# Reading a minibinder's interface with a bacterial DNA specificity protein

The target is a bacterial protein containing a type I restriction modification DNA specificity domain.

Target sequence: MTLQETVFGEAPPSHWEVTKVKHVLRLKKGNLNAGMVEKNLLSLSYGRIVRRDIESSEGLVPESYEGYQIVEPGDIVLRLTDLQNDKKSLRQGLVTERGIITSAYDAVTCRQSDIPEYWYYFLYALDLCKYYYSLGSGVRQSISFADFPNDWISVPPRNEQQSITERIRTGIDECDALISIVGGNRAAQVAMPDSLLHSLWVRKASTVVEEIGGRQPDTKEAFTTGTDGDARQ

Starting design: MSKGMSFESAVKELYRDLEKAYLKVLDAMMNPSGSVEAAIEAFDEVVERGLREIYEMFGLERTKRAVEILTKILKQ

Predicted complex (target, then binder):
Amino acid sequence: MTLQETVFGEAPPSHWEVTKVKHVLRLKKGNLNAGMVEKNLLSLSYGRIVRRDIESSEGLVPESYEGYQIVEPGDIVLRLTDLQNDKKSLRQGLVTERGIITSAYDAVTCRQSDIPEYWYYFLYALDLCKYYYSLGSGVRQSISFADFPNDWISVPPRNEQQSITERIRTGIDECDALISIVGGNRAAQVAMPDSLLHSLWVRKASTVVEEIGGRQPDTKEAFTTGTDGDARQ
Amino acid sequence: MSKGMSFESAVKELYRDLEKAYLKVLDAMMNPSGSVEAAIEAFDEVVERGLREIYEMFGLERTKRAVEILTKILKQ
Repeated sequence: MTLQETVFGEAPPSHWEVTKVKHVLRLKKGNLNAGMVEKNLLSLSYGRIVRRDIESSEGLVPESYEGYQIVEPGDIVLRLTDLQNDKKSLRQGLVTERGIITSAYDAVTCRQSDIPEYWYYFLYALDLCKYYYSLGSGVRQSISFADFPNDWISVPPRNEQQSITERIRTGIDECDALISIVGGNRAAQVAMPDSLLHSLWVRKASTVVEEIGGRQPDTKEAFTTGTDGDARQ
Repeated sequence: MSKGMSFESAVKELYRDLEKAYLKVLDAMMNPSGSVEAAIEAFDEVVERGLREIYEMFGLERTKRAVEILTKILKQ
């Protein structure tokens, strides 16, 4: 069975290449920042790679940034630490610019023939399925990509990877546009949505609450035991 | 949702249903024969059904509270 079948519960198209997951996603060997050759400090924040001020003395400052790993555009960073205490963080980030990031994270690459953003979304879907949390054995708080099972995986051809990626990106943009219309401008978005799930939820939930508030009260509401219990608020 | 269910349990059940429906949206995006529009419509049905059930059980103010809670949880 492929990862798509075991984790997502659906058979992938039969024309997709079936191969081993570690053939298509490979752990990048440590490329340490020896001699401080790179100073663009990066961090992972809720599924996004962001710049940080390397001159800051606040927060967790390492003894030396020479121990950090160099990452390149198209690399995918995985935070596989703190698995027992943090099951809410988004743990993957797509690198879009060369920089350095803590060696506590794993950097993985895809095949040159593949689209890195497709694999970023695939890992994102695994994260939402809590896949990383199924890989820990009991008390372990950290794993490595090297510890992943080398399962079978179905891989779309490059043109379908591109189409899938574009469809996902378009869905995010449509949700952002609807939020902007409701809020009247981008300034009403106090924090940009970091996930498509949040955007889909906000769009529909606001419509439903508006509809409920506009309808006549139903007598059924008055008879529920939960309503009686809540009347003491 | 069952009669007599607590508000907290109802909100948790809706959260789990949202995650399942979202996984189907992602699957539709990753499948060349999938319909992203149909999967989003199914997600919207989960939202509407879940919030209307909370409204029937707990009233409008609790429904608004559920939206606030879930919006905060899903932002993270």

The starting design is a 76-residue minibinder. Its first helix lies across target residues F122, A125, L128 and L196, and the following loop reaches target R167. Its second and third helices flank a target helix bearing L197, L200 and W201, with salt bridges to target R203, K204 and E211.

All structures and binding effects here are computed, not measured, and may be mistaken. Each mutant is built on the best design so far and compared with it.

## T71K

What happens when lysine replaces threonine in the binder's third helix? T71K is predicted to be neutral. T71 hydrogen bonds to target W201, whereas K71 rests against target H198 and V202. The binder shifts and its V67 backbone picks up a hydrogen bond to W201, perhaps compensating. The starting design stays.

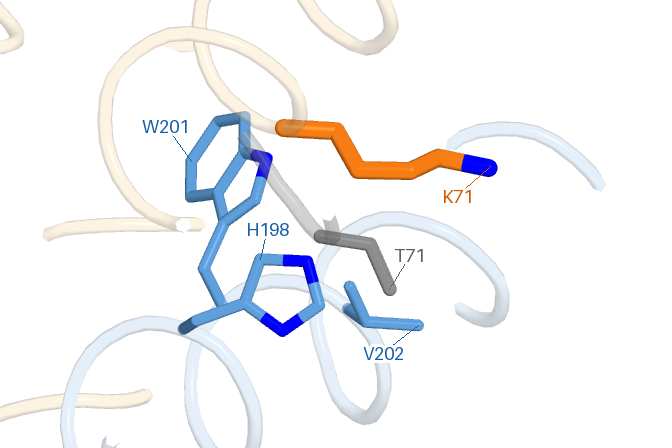
T71K beside target H198, W201 and V202, with the old side chain gray, the new one orange and target residues blue. Dashes in these pictures mark polar contacts in a single prediction; the discussion ignores those that don't recur across predictions.

## L23K

How does lysine fare in the first helix? L23K is predicted to improve binding and is carried forward. Leucine lies against target L128 and C129, while lysine only grazes target V7, F8 and C129. Binder M30 gains target Y118, Y121 and A125, although other contacts go, including binder E19's salt bridge to target K130. The benefit may come from this resettling, since the lysine's own contacts do not explain it.

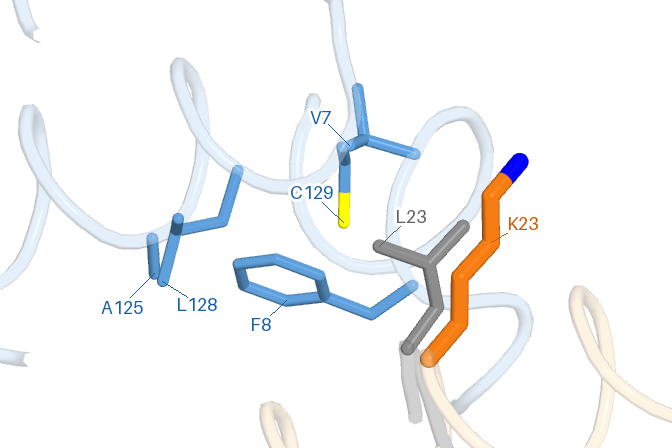
L23K with target V7, F8, A125, L128 and C129.

## G34S

Can the loop after the first helix take a serine? With G34S, computed binding goes down, so glycine stays. Both residues make a backbone hydrogen bond to target R167, but binder M30 loses target A125 and binder P32 loses target W16. Glycine allows backbone angles that other residues resist, which may help seat this loop.

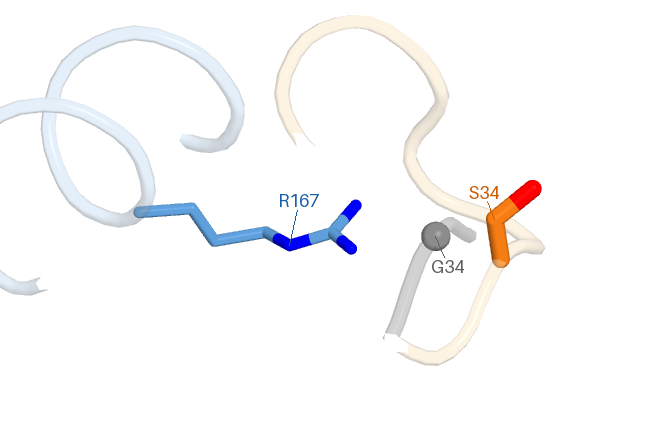
G34S with target R167.

## K23D

What if the charge at binder position 23 is reversed? K23D is predicted to be deleterious, and lysine is retained. Aspartate trades light contact with target V7, F8 and C129 for a salt bridge to target R186. The binder shifts, its L26 leaving target L128 and its D27 leaving target E10. The new salt bridge apparently cannot make up for the altered fit.

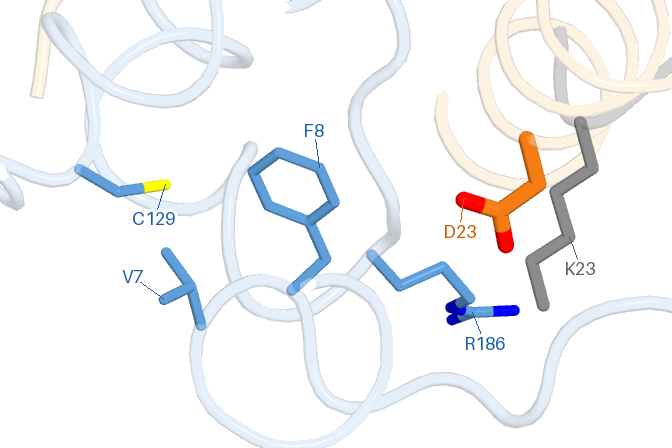
K23D with target V7, F8, C129 and R186.

## D27I

What does swapping an acid for a hydrocarbon do one turn along? D27I brings a large predicted gain and joins L23K in the best design so far. Aspartate lies against target F8 and E10, close to the glutamate's like charge. Isoleucine touches the same residues without that repulsion and offers the aromatic ring a nonpolar partner, probably helping on both fronts. Neighboring contacts also rearrange, with binder Y22 reaching target Y124.

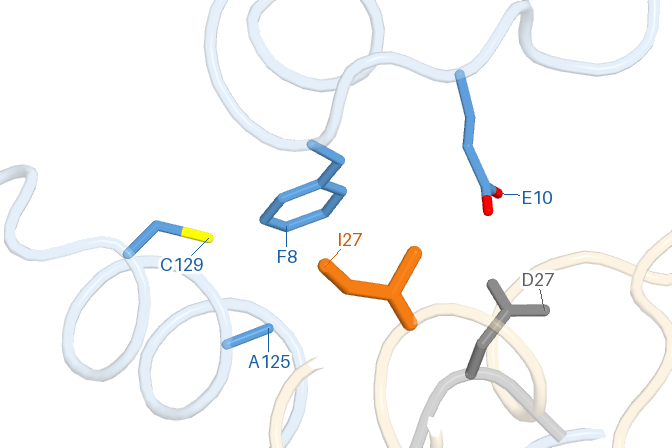
D27I with target F8, E10, A125 and C129.

## F43W

Does a larger ring matter in the second helix? Computed binding is essentially unchanged by F43W, so phenylalanine stays. Either ring sits against target L197, L200 and W201. Tryptophan adds a hydrogen bond to the L200 backbone, while binder L14 loses W201. Phenylalanine seems to cover this patch adequately already.

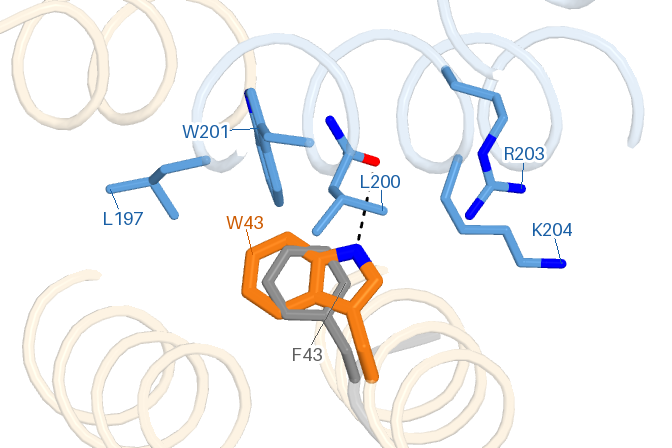
F43W with target L197, L200, W201, R203 and K204.

## P32V

What follows when the loop's proline becomes valine? P32V is predicted to be neutral and is not adopted. Proline touches target P13 and W16, while valine meets target I164, which binder M30 releases. One small nonpolar contact appears about as useful as another here.

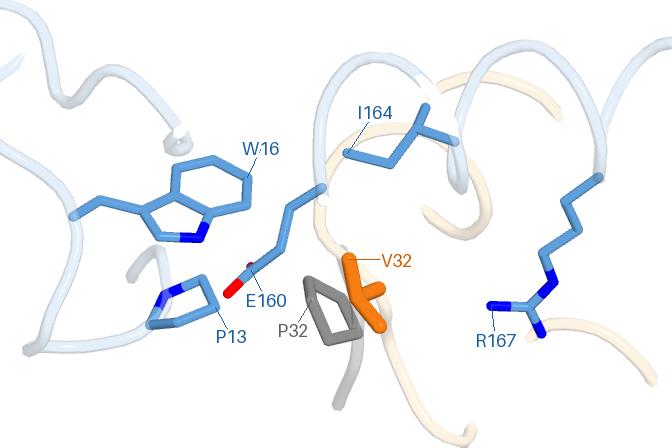
P32V with target P13, W16, E160, I164 and R167.

## L26W

How does tryptophan sit in the first helix? L26W is predicted to be beneficial and is added to the best design so far. Leucine reaches target Y124 and A125. Tryptophan keeps these, extends to target Y121, L128, I168, P193 and L196, and hydrogen bonds to the Y121 backbone. Binder Y22 also gains a hydrogen bond to target Y124. The broad ring likely fills a hydrophobic pocket that leucine leaves partly empty.

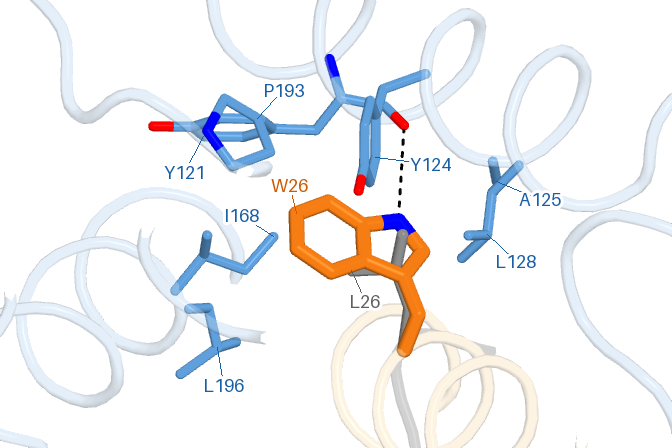
L26W with target Y121, Y124, A125, L128, I168, P193 and L196.

## M30W

And tryptophan a turn further on? M30W causes a large predicted loss, and methionine remains. Methionine nestles among target V7, F8, Y118, Y121 and F122. Tryptophan keeps F8 and Y118 but otherwise meets target Q4, W16 and I164. Binder W26 also loses target L196 and its hydrogen bond to target Y121. A rigid ring probably cannot follow the space that a flexible chain occupies, and disturbs its neighbor.

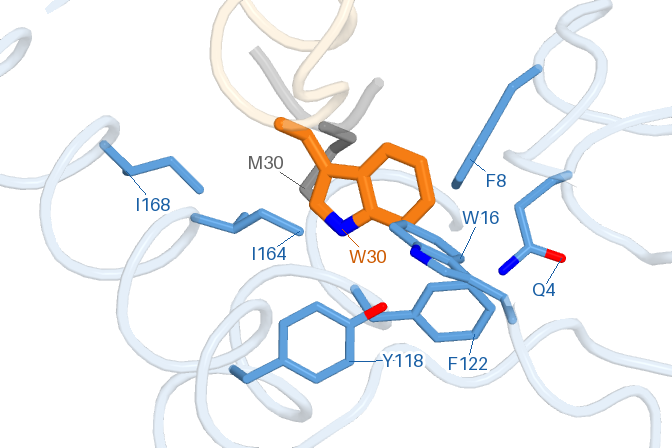
M30W with target Q4, F8, W16, Y118, F122, I164 and I168.

## Y22S

Can serine stand in for the first helix's tyrosine? Y22S is predicted to impair binding and is set aside. Tyrosine lies on target L128, L196, L197 and L200 and hydrogen bonds to target Y124 and the P193 backbone. Serine touches only L197. It still has a hydroxyl, but evidently lacks the reach to place it and the ring to cover the leucines.

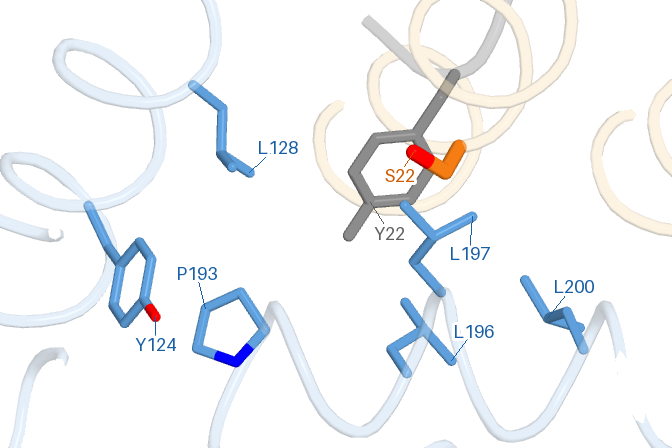
Y22S with target Y124, L128, P193, L196, L197 and L200.

## P32G

What if binder position 32 has no side chain? P32G makes no clear difference to computed binding, and proline stays. Its contacts with target P13, W16 and I164 vanish, and glycine makes no lasting replacement. Binder W26 also loses its hydrogen bond to target Y121. Together with the valine mutant, this suggests that the proline's packing contributes little.

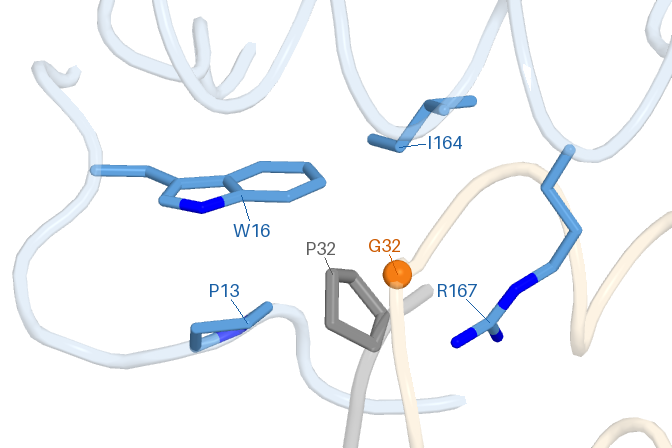
P32G with target P13, W16, I164 and R167.

## L14K

How is a charge received earlier in the first helix? The predicted effect of L14K is neutral, so leucine is kept. Leucine touches target W201, and lysine holds no stable contact with the target. Binder L18, F43, V47 and others also surround W201, which may make this leucine dispensable.

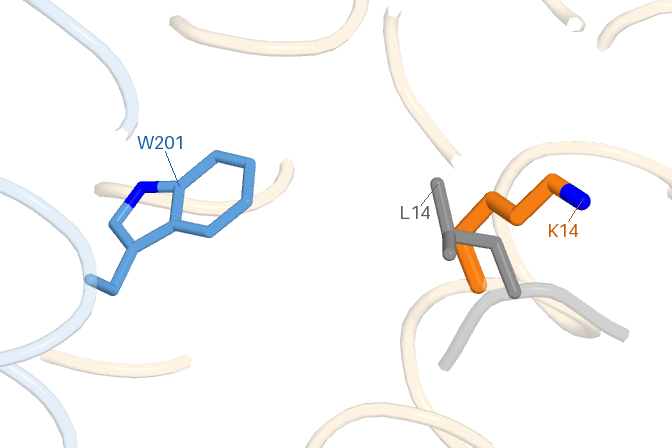
L14K with target W201.

## T63I

Does a more hydrophobic residue in the third helix change anything? T63I leaves computed binding about level and is not carried forward. Threonine brushes target V209 and I212, and isoleucine packs against them. Meanwhile binder R52 approaches the like charge of target R215, and binder I27 loses target G9. These changes may offset the closer packing, or the patch may simply matter little.

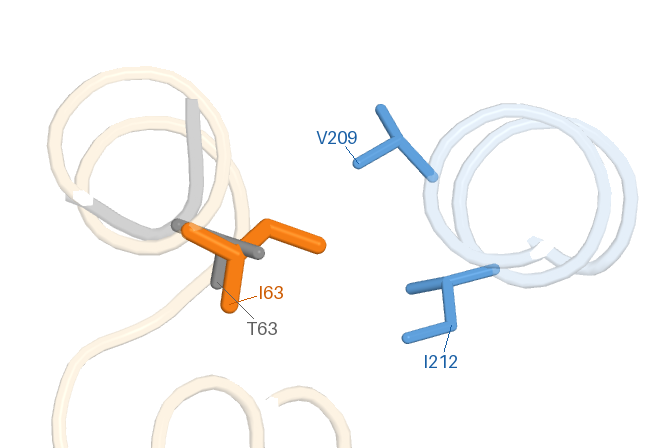
T63I with target V209 and I212.

## L60F

What about an aromatic ring in the same helix? L60F yields neither a predicted gain nor a loss, and leucine stays. Leucine only skims target I212, while phenylalanine covers target V209, I212 and G213. Binder W26 loses its hydrogen bond to target Y121. Again, more contact at this end of the interface brings no evident benefit.

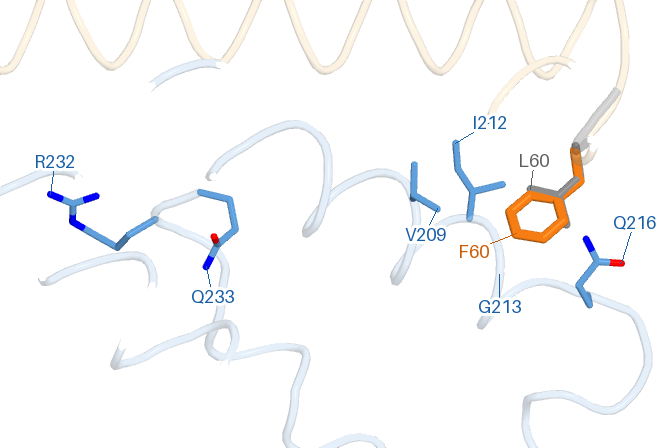
L60F with target V209, I212, G213, Q216, R232 and Q233.

## N31M

What happens when the loop's asparagine becomes methionine? N31M is predicted to be neutral, leaving asparagine in place. Asparagine hydrogen bonds to the backbone of target F8 and E10 and touches F8 and P12. Methionine cannot donate those bonds, but lies against target Q4, E10, P12 and W16, while binder M30 loses target V7 and F8. The new packing may roughly balance the losses.

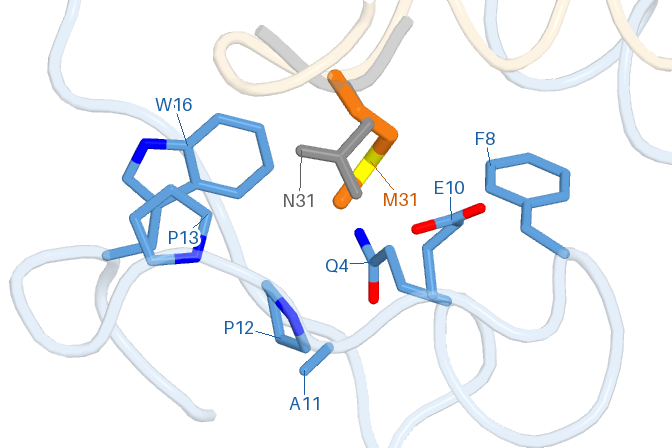
N31M with target Q4, F8, E10, A11, P12, P13 and W16.

## S33L

How does leucine fare at binder position 33? Computed binding holds steady with S33L, and serine is retained. Serine sits lightly by target A11, P12 and P13, while leucine presses against the prolines. This target loop may offer too little burial to reward the larger side chain.

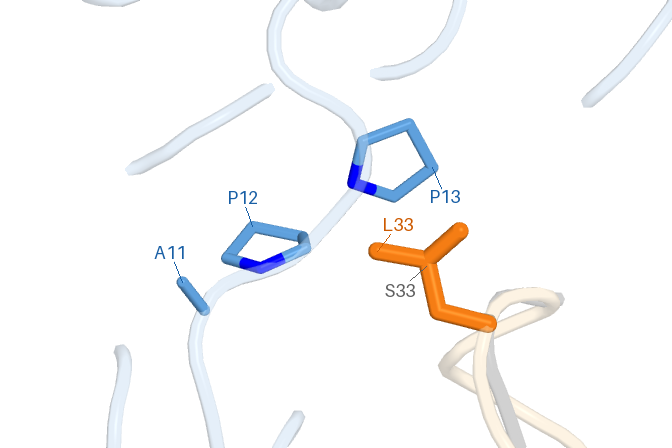
S33L with target A11, P12 and P13.

## The resulting design and what the predictions favor

The best design overall is L23K/L26W/D27I, with a confidently modelled interface and a large predicted gain over the start.

Final design: MSKGMSFESAVKELYRDLEKAYKKVWIAMMNPSGSVEAAIEAFDEVVERGLREIYEMFGLERTKRAVEILTKILKQ

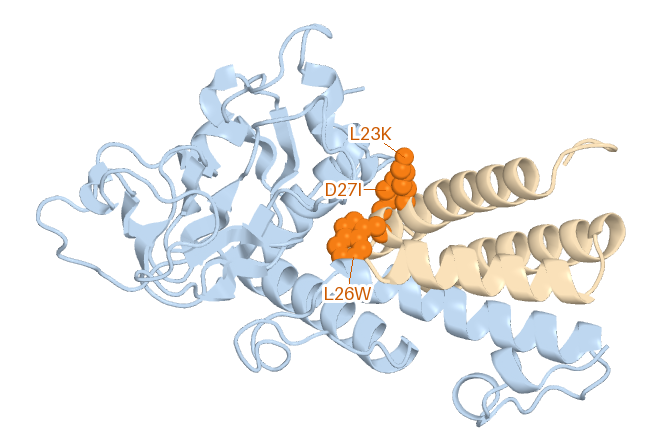
The whole final complex, with the target pale blue, the binder pale orange and side chains that differ from the start as orange spheres.

The predictions are most sensitive to the binder's first helix. They favor tyrosine at 22 to span the target's leucines and reach polar partners, and tryptophan at 26 to fill the space around target Y121, Y124 and L196. Position 27 suits a nonpolar side chain beside target F8, and position 30 suits flexible methionine among the target's aromatic rings. Lysine is preferred at 23, for reasons less clear, and glycine at 34 in the loop.

The other helices hold hydrophobic residues such as binder F43, V47, L51 and L74 around target W201, while binder D44, E48 and R52 pair with target R203, K204 and E211. Of these, only F43 is varied, so their individual importance is untested. The substitutions tried at binder positions 14, 31, 32, 33, 43, 60, 63 and 71 are all predicted to be neutral.

The predictions disfavor aspartate at binder position 23 or at 27 beside target E10, a bulky ring at 30, and serine at 22 or 34. They favor matching each side chain's size and charge to its site, since an added salt bridge, hydrogen bond or hydrophobic contact does not by itself ensure a predicted gain.